# Mutations in a minibinder against a Pseudomonadota lipoprotein

The site on this lipoprotein from Pseudomonadota poses a problem of mixed chemistry. Its largely helical surface sets aromatic and aliphatic side chains among acidic and basic ones, so a binder must cover nonpolar patches while accommodating the charges beside them. No binder described here has been made or assayed; all structures and outcomes are computed.

Target sequence: MRKKNLYAWSILTASLATLPHINACASDTNERYITDWEFFNQIIKRYKSGIKNKKDIENSSKAEARGKEAFLNNDYVKAEFHGYGDALAWIPRPEYYFIIGDIQLRSKLHLHTESPYSTPEYKACWDKYLFALDARRSVIDHFERGFSLTAELDLSATKNSKIYQQALTNAACFARLTSKYSEGVGPQCVPVEEVKSCLGSPLLYLYH

Starting binder sequence: DLKDLVIVEYYRNALKRYKDILTKIGKEGFKVIRDRIKEALEIMKEKVEEMDDPELKKDKEELKKLIKNMEKLVKKKE

Co-folded model of the target and the binder:
Amino acid sequence: MRKKNLYAWSILTASLATLPHINACASDTNERYITDWEFFNQIIKRYKSGIKNKKDIENSSKAEARGKEAFLNNDYVKAEFHGYGDALAWIPRPEYYFIIGDIQLRSKLHLHTESPYSTPEYKACWDKYLFALDARRSVIDHFERGFSLTAELDLSATKNSKIYQQALTNAACFARLTSKYSEGVGPQCVPVEEVKSCLGSPLLYLYH
Amino acid sequence: DLKDLVIVEYYRNALKRYKDILTKIGKEGFKVIRDRIKEALEIMKEKVEEMDDPELKKDKEELKKLIKNMEKLVKKKE
């Protein structure tokens, strides 16, 4: 928990600082809902106390293969929900959280550049959609879960992995974009080219 | 069962994201993402039906309700 972990803790602290806003909204609408963070904390607790069996490992590996195949075929919904989301359910690995967030962002970039809906009206809507959703959500919803899980399970091998380091780099880049474009008057979209500048190769290629 | 608990957490987050998207997106953006949301909802419904942890029975029923409400929202935007 010393100097080398400060960067990851700073990201986690910033994400935790935004959780009160989410909790305040949730508490106003429905008392039966557990916040997303409360469920995630239960996952961590049960993972620490549980034993992974051979069947869970096999099912996770099969889901990874489905996810990679679907991604290579540009089937981003199946890559997420039939593939890496299913793998995550069998064994919640930090790497799966990073891959899922990356797939979601690449899914939207694919629509932007290869969609038959590439009209001026679509482009303006798409830029607003990207700003409001992708950079922030990939960092908050998935990358932060992967970072938190790595820290809570003290996964030094994962911390030193290429995929973890690339996820940190990408998250920092997206955080700068979110900050840069959140200060304007009226709706401002992150330009697609700036989103692309935060990306390298798909993160799933860095996981073995 | 850890698998079902991860499904509950992951799908609640996914459905919250889709709700936020659908409340903010215009008609042209909706046309782009509609089929992807519909496909995701079908996969989620199938996986939720497979949940079998008795301690998560209420959470399973809540997910079914959230998915159904999301399907109504998608139809309303059409």
């Amino acid at each position: 928990m010393r100097k080398k972990n400060l960067y990851a803790w700073s990201i986690l602290t910033a994400s935790l600082a935004t959780l009160p806003h989410i909790n305040a909204c949730a508490s106003d609408t429905n008392e039966r809902y557990i916040t997303d963070w409360e469920f995630f904390n239960q996952i961590i607790k049960r993972y620490k106390s549980g034993i992974k069996n051979k069947k869970d490992i096999e099912n996770s590996s099969k889901a990874e293969a489905r996810g990679k195949e679907a991604f290579l075929n540009n089937d981003y919904v199946k890559a997420e929900f039939h593939g890496y989301g299913d793998a995550l359910a069998w064994i919640p690995r930090p790497e799966y959280y990073f891959i899922i967030g990356d797939i979601q962002l690449r899914s939207k970039l694919h629509l932007h550049t290869e969609s038959p809906y590439s009209t001026p009206e679509y482009k303006a809507c798409w830029d607003k959609y990207l700003f409001a959703l992708d950079a922030r959500r990939s960092v908050i919803d998935h990358f932060e879960r992967g970072f938190s899980l790595t820290a809570e399970l003290d996964l030094s091998a994962t911390k030193n992995s290429k995929i973890y380091q690339q996820a940190l780099t990408n998250a920092a880049c997206f955080a700068r974009l979110t900050s840069k474009y959140s200060e304007g008057v009226g709706p401002q979209c992150v330009p697609v080219e700036e989103v692309k500048s935060c990306l390298g190769s798909p993160l799933l290629y860095l996981y073995h | 069962d850890l698998k079902d608990l991860v499904i509950v957490e992951y799908y609640r987050n996914a459905l919250k994201r889709y709700k936020d998207i659908l409340t903010k997106i215009g008609k042209e953006g909706f046309k782009v993402i509609r089929d992807r949301i519909k496909e995701a909802l079908e996969i989620m419904k199938e996986k939720v039906e497979e949940m079998d942890d008795p301690e998560l029975k209420k959470d399973k029923e809540e997910l079914k309700k959230l998915i159904k409400n999301m399907e109504k929202l998608v139809k309303k935007k059409e």

The binder has 78 residues and three helices. A script chooses the mutations, and each mutant is compared with the parent, the best design up to that point.

## V32→M

Under V32→M, the predicted affinity of the binder stays about level, and the parent is kept. In the second helix, V32 lies against the target's L111, Y117 and Y122. The longer methionine retains L111 but trades both tyrosines for S115. The binder's E28 takes up contact with the target's Y117, which may offset part of that loss.

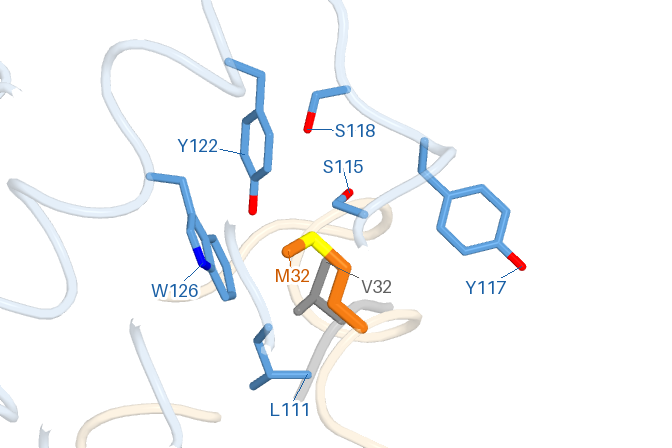
V32→M near the target's L111, S115, Y117 and Y122, with the old side chain gray, the new one orange and target residues blue. Throughout, dashed lines are the polar contacts of just the one model drawn; the text follows the consensus of the predictions, so the two can differ.

## V6→A/D59→Q

Should V6→A/D59→Q be made, recognition of the target is predicted to deteriorate sharply, so neither mutation is kept. V6, in the first helix, sits among the target's I43, L88, A89 and P92, of which alanine reaches only A89. In the third helix, Q59 rests on the target's F39 as D59 does. Lost nonpolar packing at position 6 is the likelier cause, although neither mutation is tested alone.

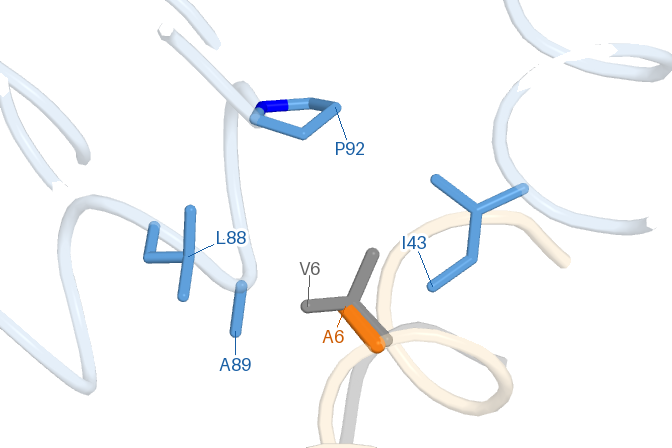
V6→A beside the target's I43, L88, A89 and P92.

## E62→I

Once E62→I is made, the modelled interaction remains about as strong as in the parent, which is retained. E62, in the third helix, forms a salt bridge with the target's R32, whereas isoleucine finds no lasting partner. The bridge appears dispensable, perhaps because water competes well for both charges.

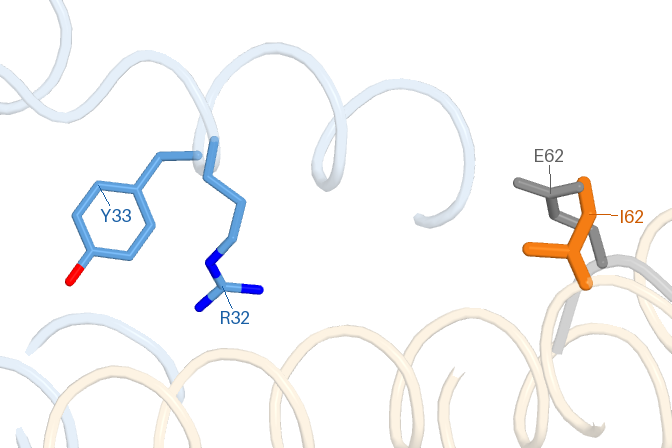
E62→I with the target's R32 and Y33.

## A40→S

The A40→S variant is expected to keep roughly the affinity of the parent and is not adopted. Alanine and serine both lie against the target's F81 from the second helix. Serine adds a hydroxyl but little volume, which plausibly lets it occupy the same space next to the ring.

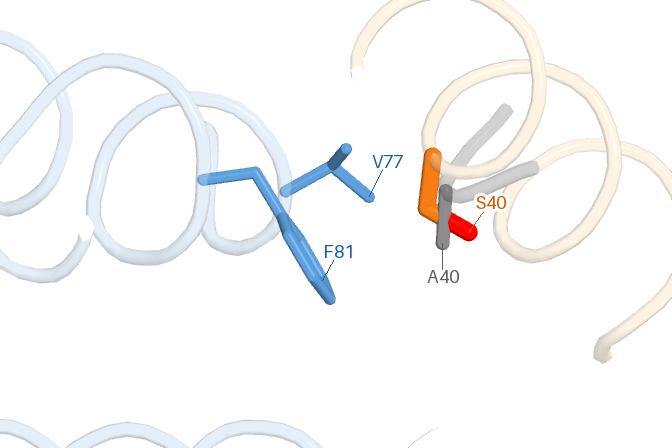
A40→S near the target's V77 and F81.

## Y10→I/I43→V

Under Y10→I/I43→V, predicted affinity moves downward, and the parent stands. Y10, in the first helix, hydrogen-bonds to the target's E80 and packs against E80, F81, G85 and I100. Isoleucine has no polar group to offer and touches only G85. In the second helix, shortening the binder's I43 to valine leaves it just grazing the target's V77 and F81. Both mutations loosen the cover over F81, and either could contribute to the decline.

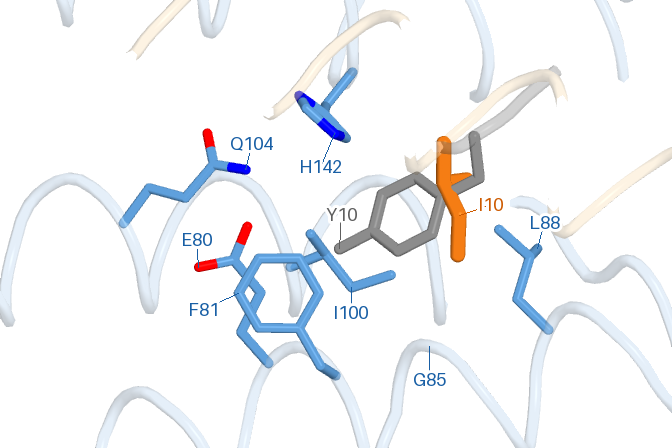
Y10→I among the target's E80, F81, G85 and I100.

## D1→Y/L5→I

Should D1→Y/L5→I be made, recognition is predicted to continue essentially unaltered, and the pair is set aside. At the binder's N-terminus, aspartate and tyrosine alike only brush the target's R46. In the first helix, I5 reproduces the contacts of L5 with the target's F39, Q42, I43 and R46, suggesting that either aliphatic isomer fits.

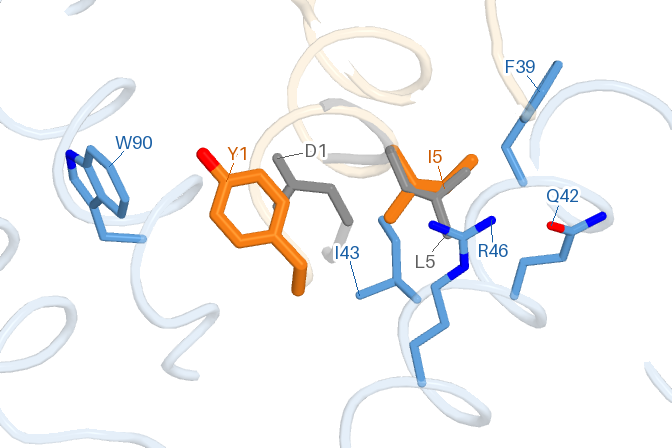
L5→I and D1→Y with the target's F39, Q42, I43 and R46.

## Y10→H

Once Y10→H is made, the computed interaction is strengthened, and this mutant becomes the parent. Histidine keeps the hydrogen bond to the target's E80 and the packing on F81, while giving up G85 and I100. Further along the first helix, the binder's N13 gains a hydrogen bond to the target's D141, and the binder's R17 and K24 reach the target's Q104 and L130, respectively. The binder's I7 and I21 lose contacts.

The smaller ring may let the helix settle differently while still serving both the carboxylate and the phenylalanine. Isoleucine serves neither, consistent with the weaker prediction for Y10→I/I43→V.

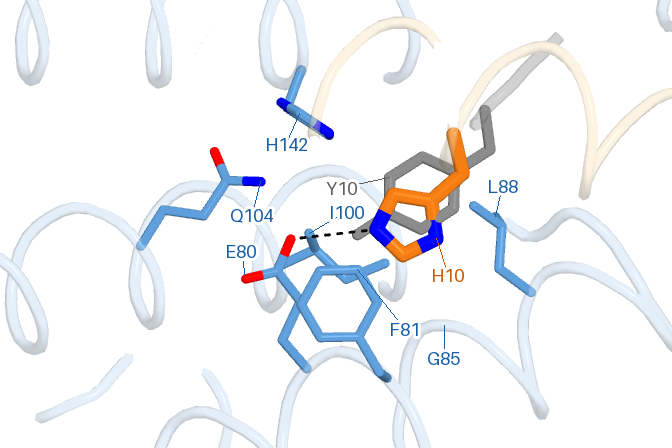
Y10→H among the target's E80, F81, G85 and I100.

## E9→L/M44→I

The E9→L/M44→I variant is predicted to lose a great deal of affinity and is discarded. E9, in the first helix, packs against the target's F39, F40 and I43 and forms a salt bridge with R145. Leucine keeps the packing and adds the target's D36, but cannot pair with the arginine. In the second helix, I44 touches the target's F81 as M44 does.

The hydrogen bonds from the binder's H10 to the target's E80 and from the binder's N13 to the target's D141 also disappear. Removing the charge probably unsettles this polar region, though a cost from the branched I44 cannot be excluded.

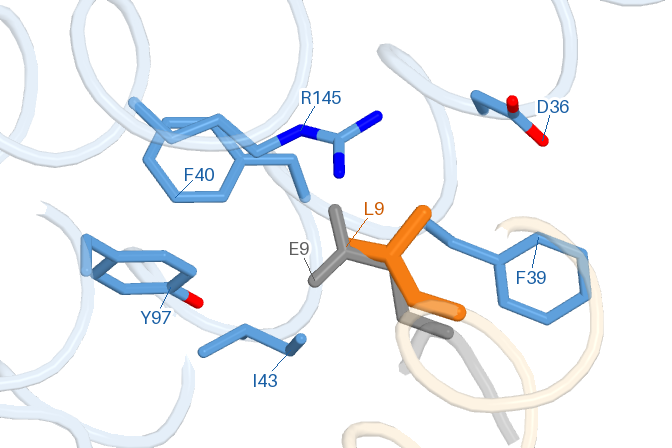
E9→L with the target's D36, F39, F40, I43 and R145.

## V6→F/K47→G

Under V6→F/K47→G, predicted affinity falls steeply, and the parent is kept. Despite its size, F6 contacts only the target's I43 and A89, losing L88 and P92. Glycine at binder position 47 removes a salt bridge with the target's D86 and may destabilize the second helix. The effects cannot be separated, but together with the alanine mutant, this suggests that the space at position 6 suits a medium-sized side chain.

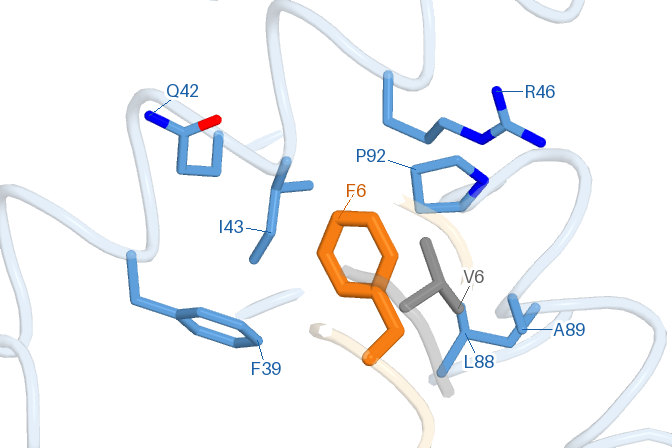
V6→F beside the target's I43, L88, A89 and P92.

## K3→A

Should K3→A be made, modelled recognition will be little changed, so the lysine stays. Near the start of the first helix, K3 lies across the target's A89 and W90. Alanine retains only A89, which the binder's I7 now also touches. The contact between lysine and tryptophan seems to contribute little.

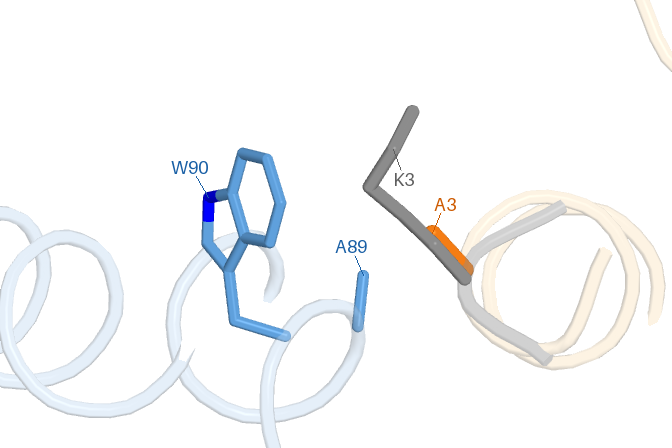
K3→A next to the target's A89 and W90.

## K16→F/A40→I

Once K16→F/A40→I is made, the predicted interaction is undermined, and both mutations are dropped. K16, in the first helix, has no persistent target contact in this parent, whereas phenylalanine packs on the target's R32. I40 adds the target's V77 to the F81 contact made by alanine. Meanwhile, the binder's N13 and R17 lose their hold on the target's D141 and Q104, respectively. Added bulk at either position may displace the first helix.

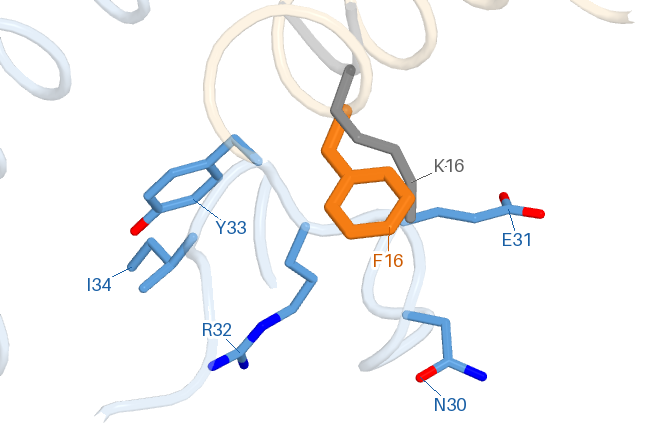
K16→F near the target's E31, R32 and Y33.

## G29→E/R36→N

The G29→E/R36→N variant is predicted to gain affinity and becomes the new parent. Both positions lie in the second helix. G29 scarcely reaches the target's S115, whereas glutamate packs against Y122, as the binder's V32 now does too. R36 touches the target's V77 and hydrogen-bonds to S107 and H110; asparagine gives up those bonds and sits against V77 and L111.

A shorter residue at 36 may let the helix lie closer to this nonpolar patch, and replacing glycine may stabilize the helix itself. Neither mutation is tested alone, so the gain belongs to the pair.

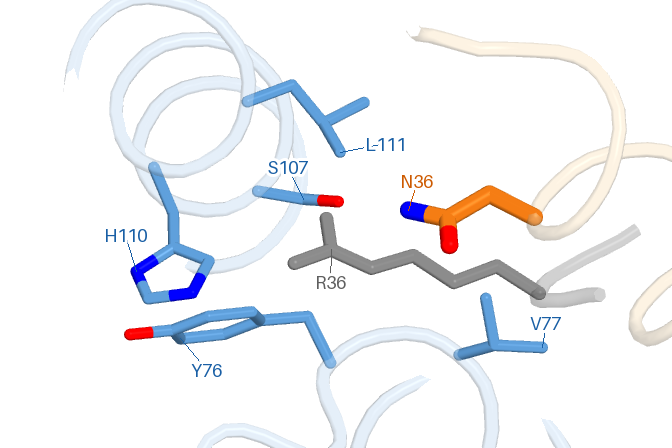
R36→N among the target's V77, S107, H110 and L111.

## K31→L

Under K31→L, computed affinity hardly moves, and the parent is retained. At this position in the second helix, lysine and leucine both pack on the target's Y117. The ring presumably needs only a stretch of hydrocarbon, which either side chain supplies.

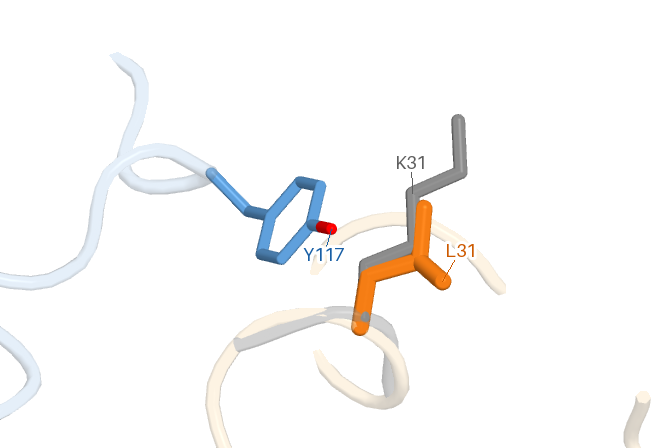
K31→L beside the target's Y117.

## K16→E

Should K16→E be made, recognition is expected to stay about the same, and the mutation is not carried forward. In the current parent, K16 lies against the target's R137, placing like charges together. Glutamate turns this into a salt bridge, but the binder's L2 and L5 lose packing on the target's I43. That loss may cancel the benefit, or the charge pair may simply be worth little.

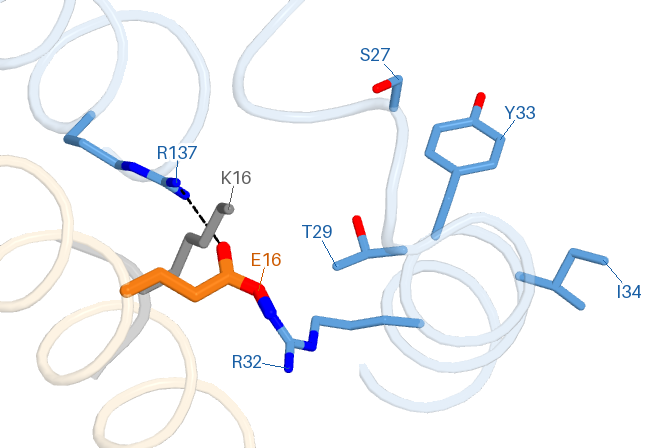
K16→E with the target's R32, Y33 and R137.

## G26→S

Once G26→S is made, the interaction is predicted to be preserved, and the parent stands. Position 26 lies in the loop between the binder's first two helices. Neither residue makes a stable contact with the target, and the loop appears to tolerate a small side chain.

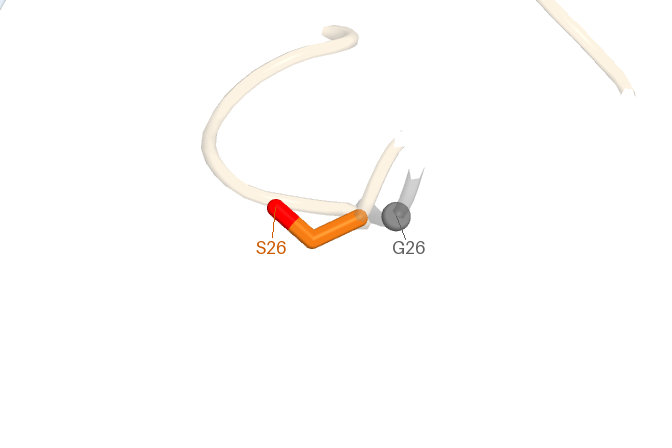
G26→S, with no target residue close enough to be drawn.

## L15→Y/N36→H

The L15→Y/N36→H variant is predicted to match the parent closely and is not adopted. Position 15, in the first helix, makes no sustained target contact as leucine or tyrosine. H36 lies against the target's V77 and L111 just as N36 does, suggesting that the site accepts more than one compact polar residue.

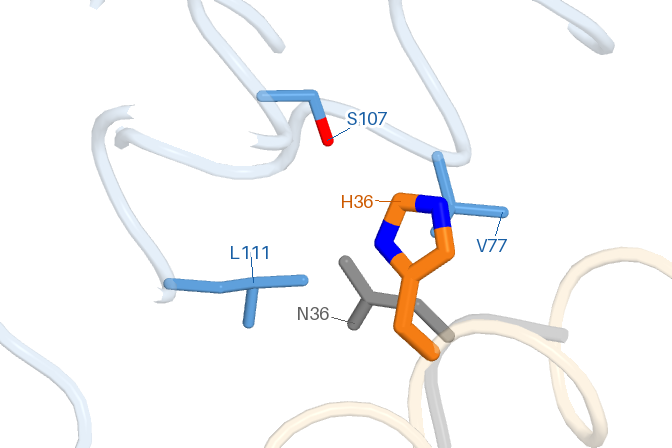
N36→H near the target's V77, S107 and L111.

## E9→F/I43→V

Under E9→F/I43→V, predicted affinity moves downward, and the parent is kept. F9 touches the target's D36 and F40 in addition to F39, I43 and R145, but the salt bridge with R145 is lost. At binder position 43, valine keeps the target's F81 and exchanges K78 for H82.

As with leucine, broader nonpolar contact at position 9 comes with a weaker prediction, which points to a role for the carboxylate. However, I43→V also appears in an earlier weakened mutant and may share the responsibility.

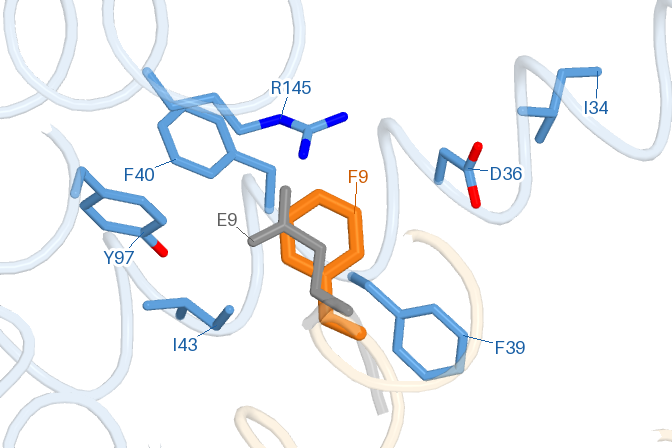
E9→F with the target's D36, F39, F40, I43 and R145.

## L2→V/K16→E

Should L2→V/K16→E be made, modelled recognition will continue much as before, so the parent is retained. L2, at the start of the first helix, touches the target's I43, Y47 and P92, and the shorter valine loses these contacts. E16 rests on the target's R137, this time without a salt bridge. Since K16→E alone is also neutral, the packing at position 2 seems to matter little.

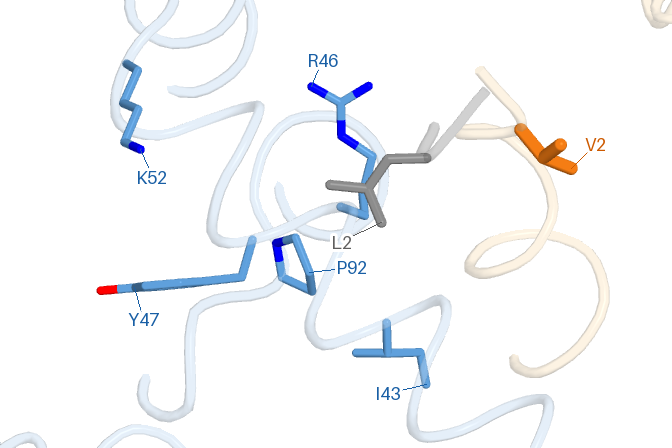
L2→V near the target's I43, Y47 and P92.

## The final design

The best design carries Y10→H and G29→E/R36→N. It is predicted to bind far better than the starting design, and its interface is modelled with confidence.

Final binder sequence: DLKDLVIVEHYRNALKRYKDILTKIGKEEFKVIRDNIKEALEIMKEKVEEMDDPELKKDKEELKKLIKNMEKLVKKKE

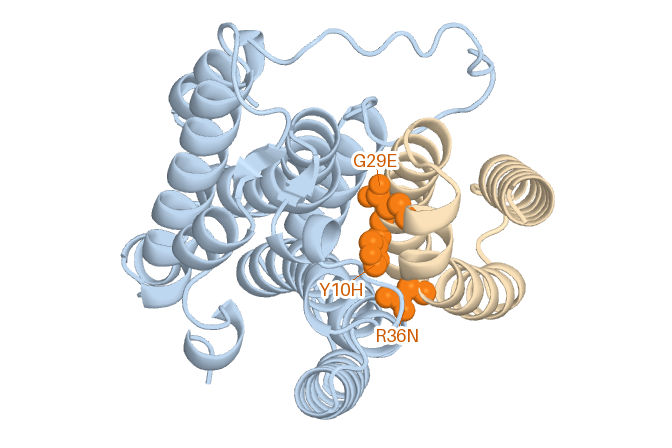
The final complex, with the target pale blue, the binder pale orange and the side chains that differ from the start as orange spheres.

## What the target wants from a binder

The predictions favor a first helix that combines fitted nonpolar packing with specific polar partners. Leucine or isoleucine at binder position 5 covers the target's F39 and I43, and valine at 6 fits against I43, L88 and A89. Glutamate at 9 pairs with the target's R145. Histidine at 10, the only mutation shown to improve the prediction on its own, hydrogen-bonds to the target's E80 while packing on F81.

In the second helix, the predictions favor covering the target's F81 with a small residue at 40, isoleucine at 43 and methionine at 44, and retaining lysine at 47 opposite the target's D86. They also favor glutamate at 29, against the target's Y122, combined with asparagine or histidine at 36, against V77 and L111.

The changes to avoid are shrinking or greatly enlarging position 6, making 9 nonpolar, removing the hydrogen-bonding ring at 10, shortening 43, placing glycine at 47 and adding bulk at 16 and 40 together. All of this caution rests on double mutants, so the individual costs remain uncertain. The substitutions tried at binder positions 1, 2, 3, 15, 26, 31, 32 and 62 barely change predicted affinity, and neither does reversing the charge at 16.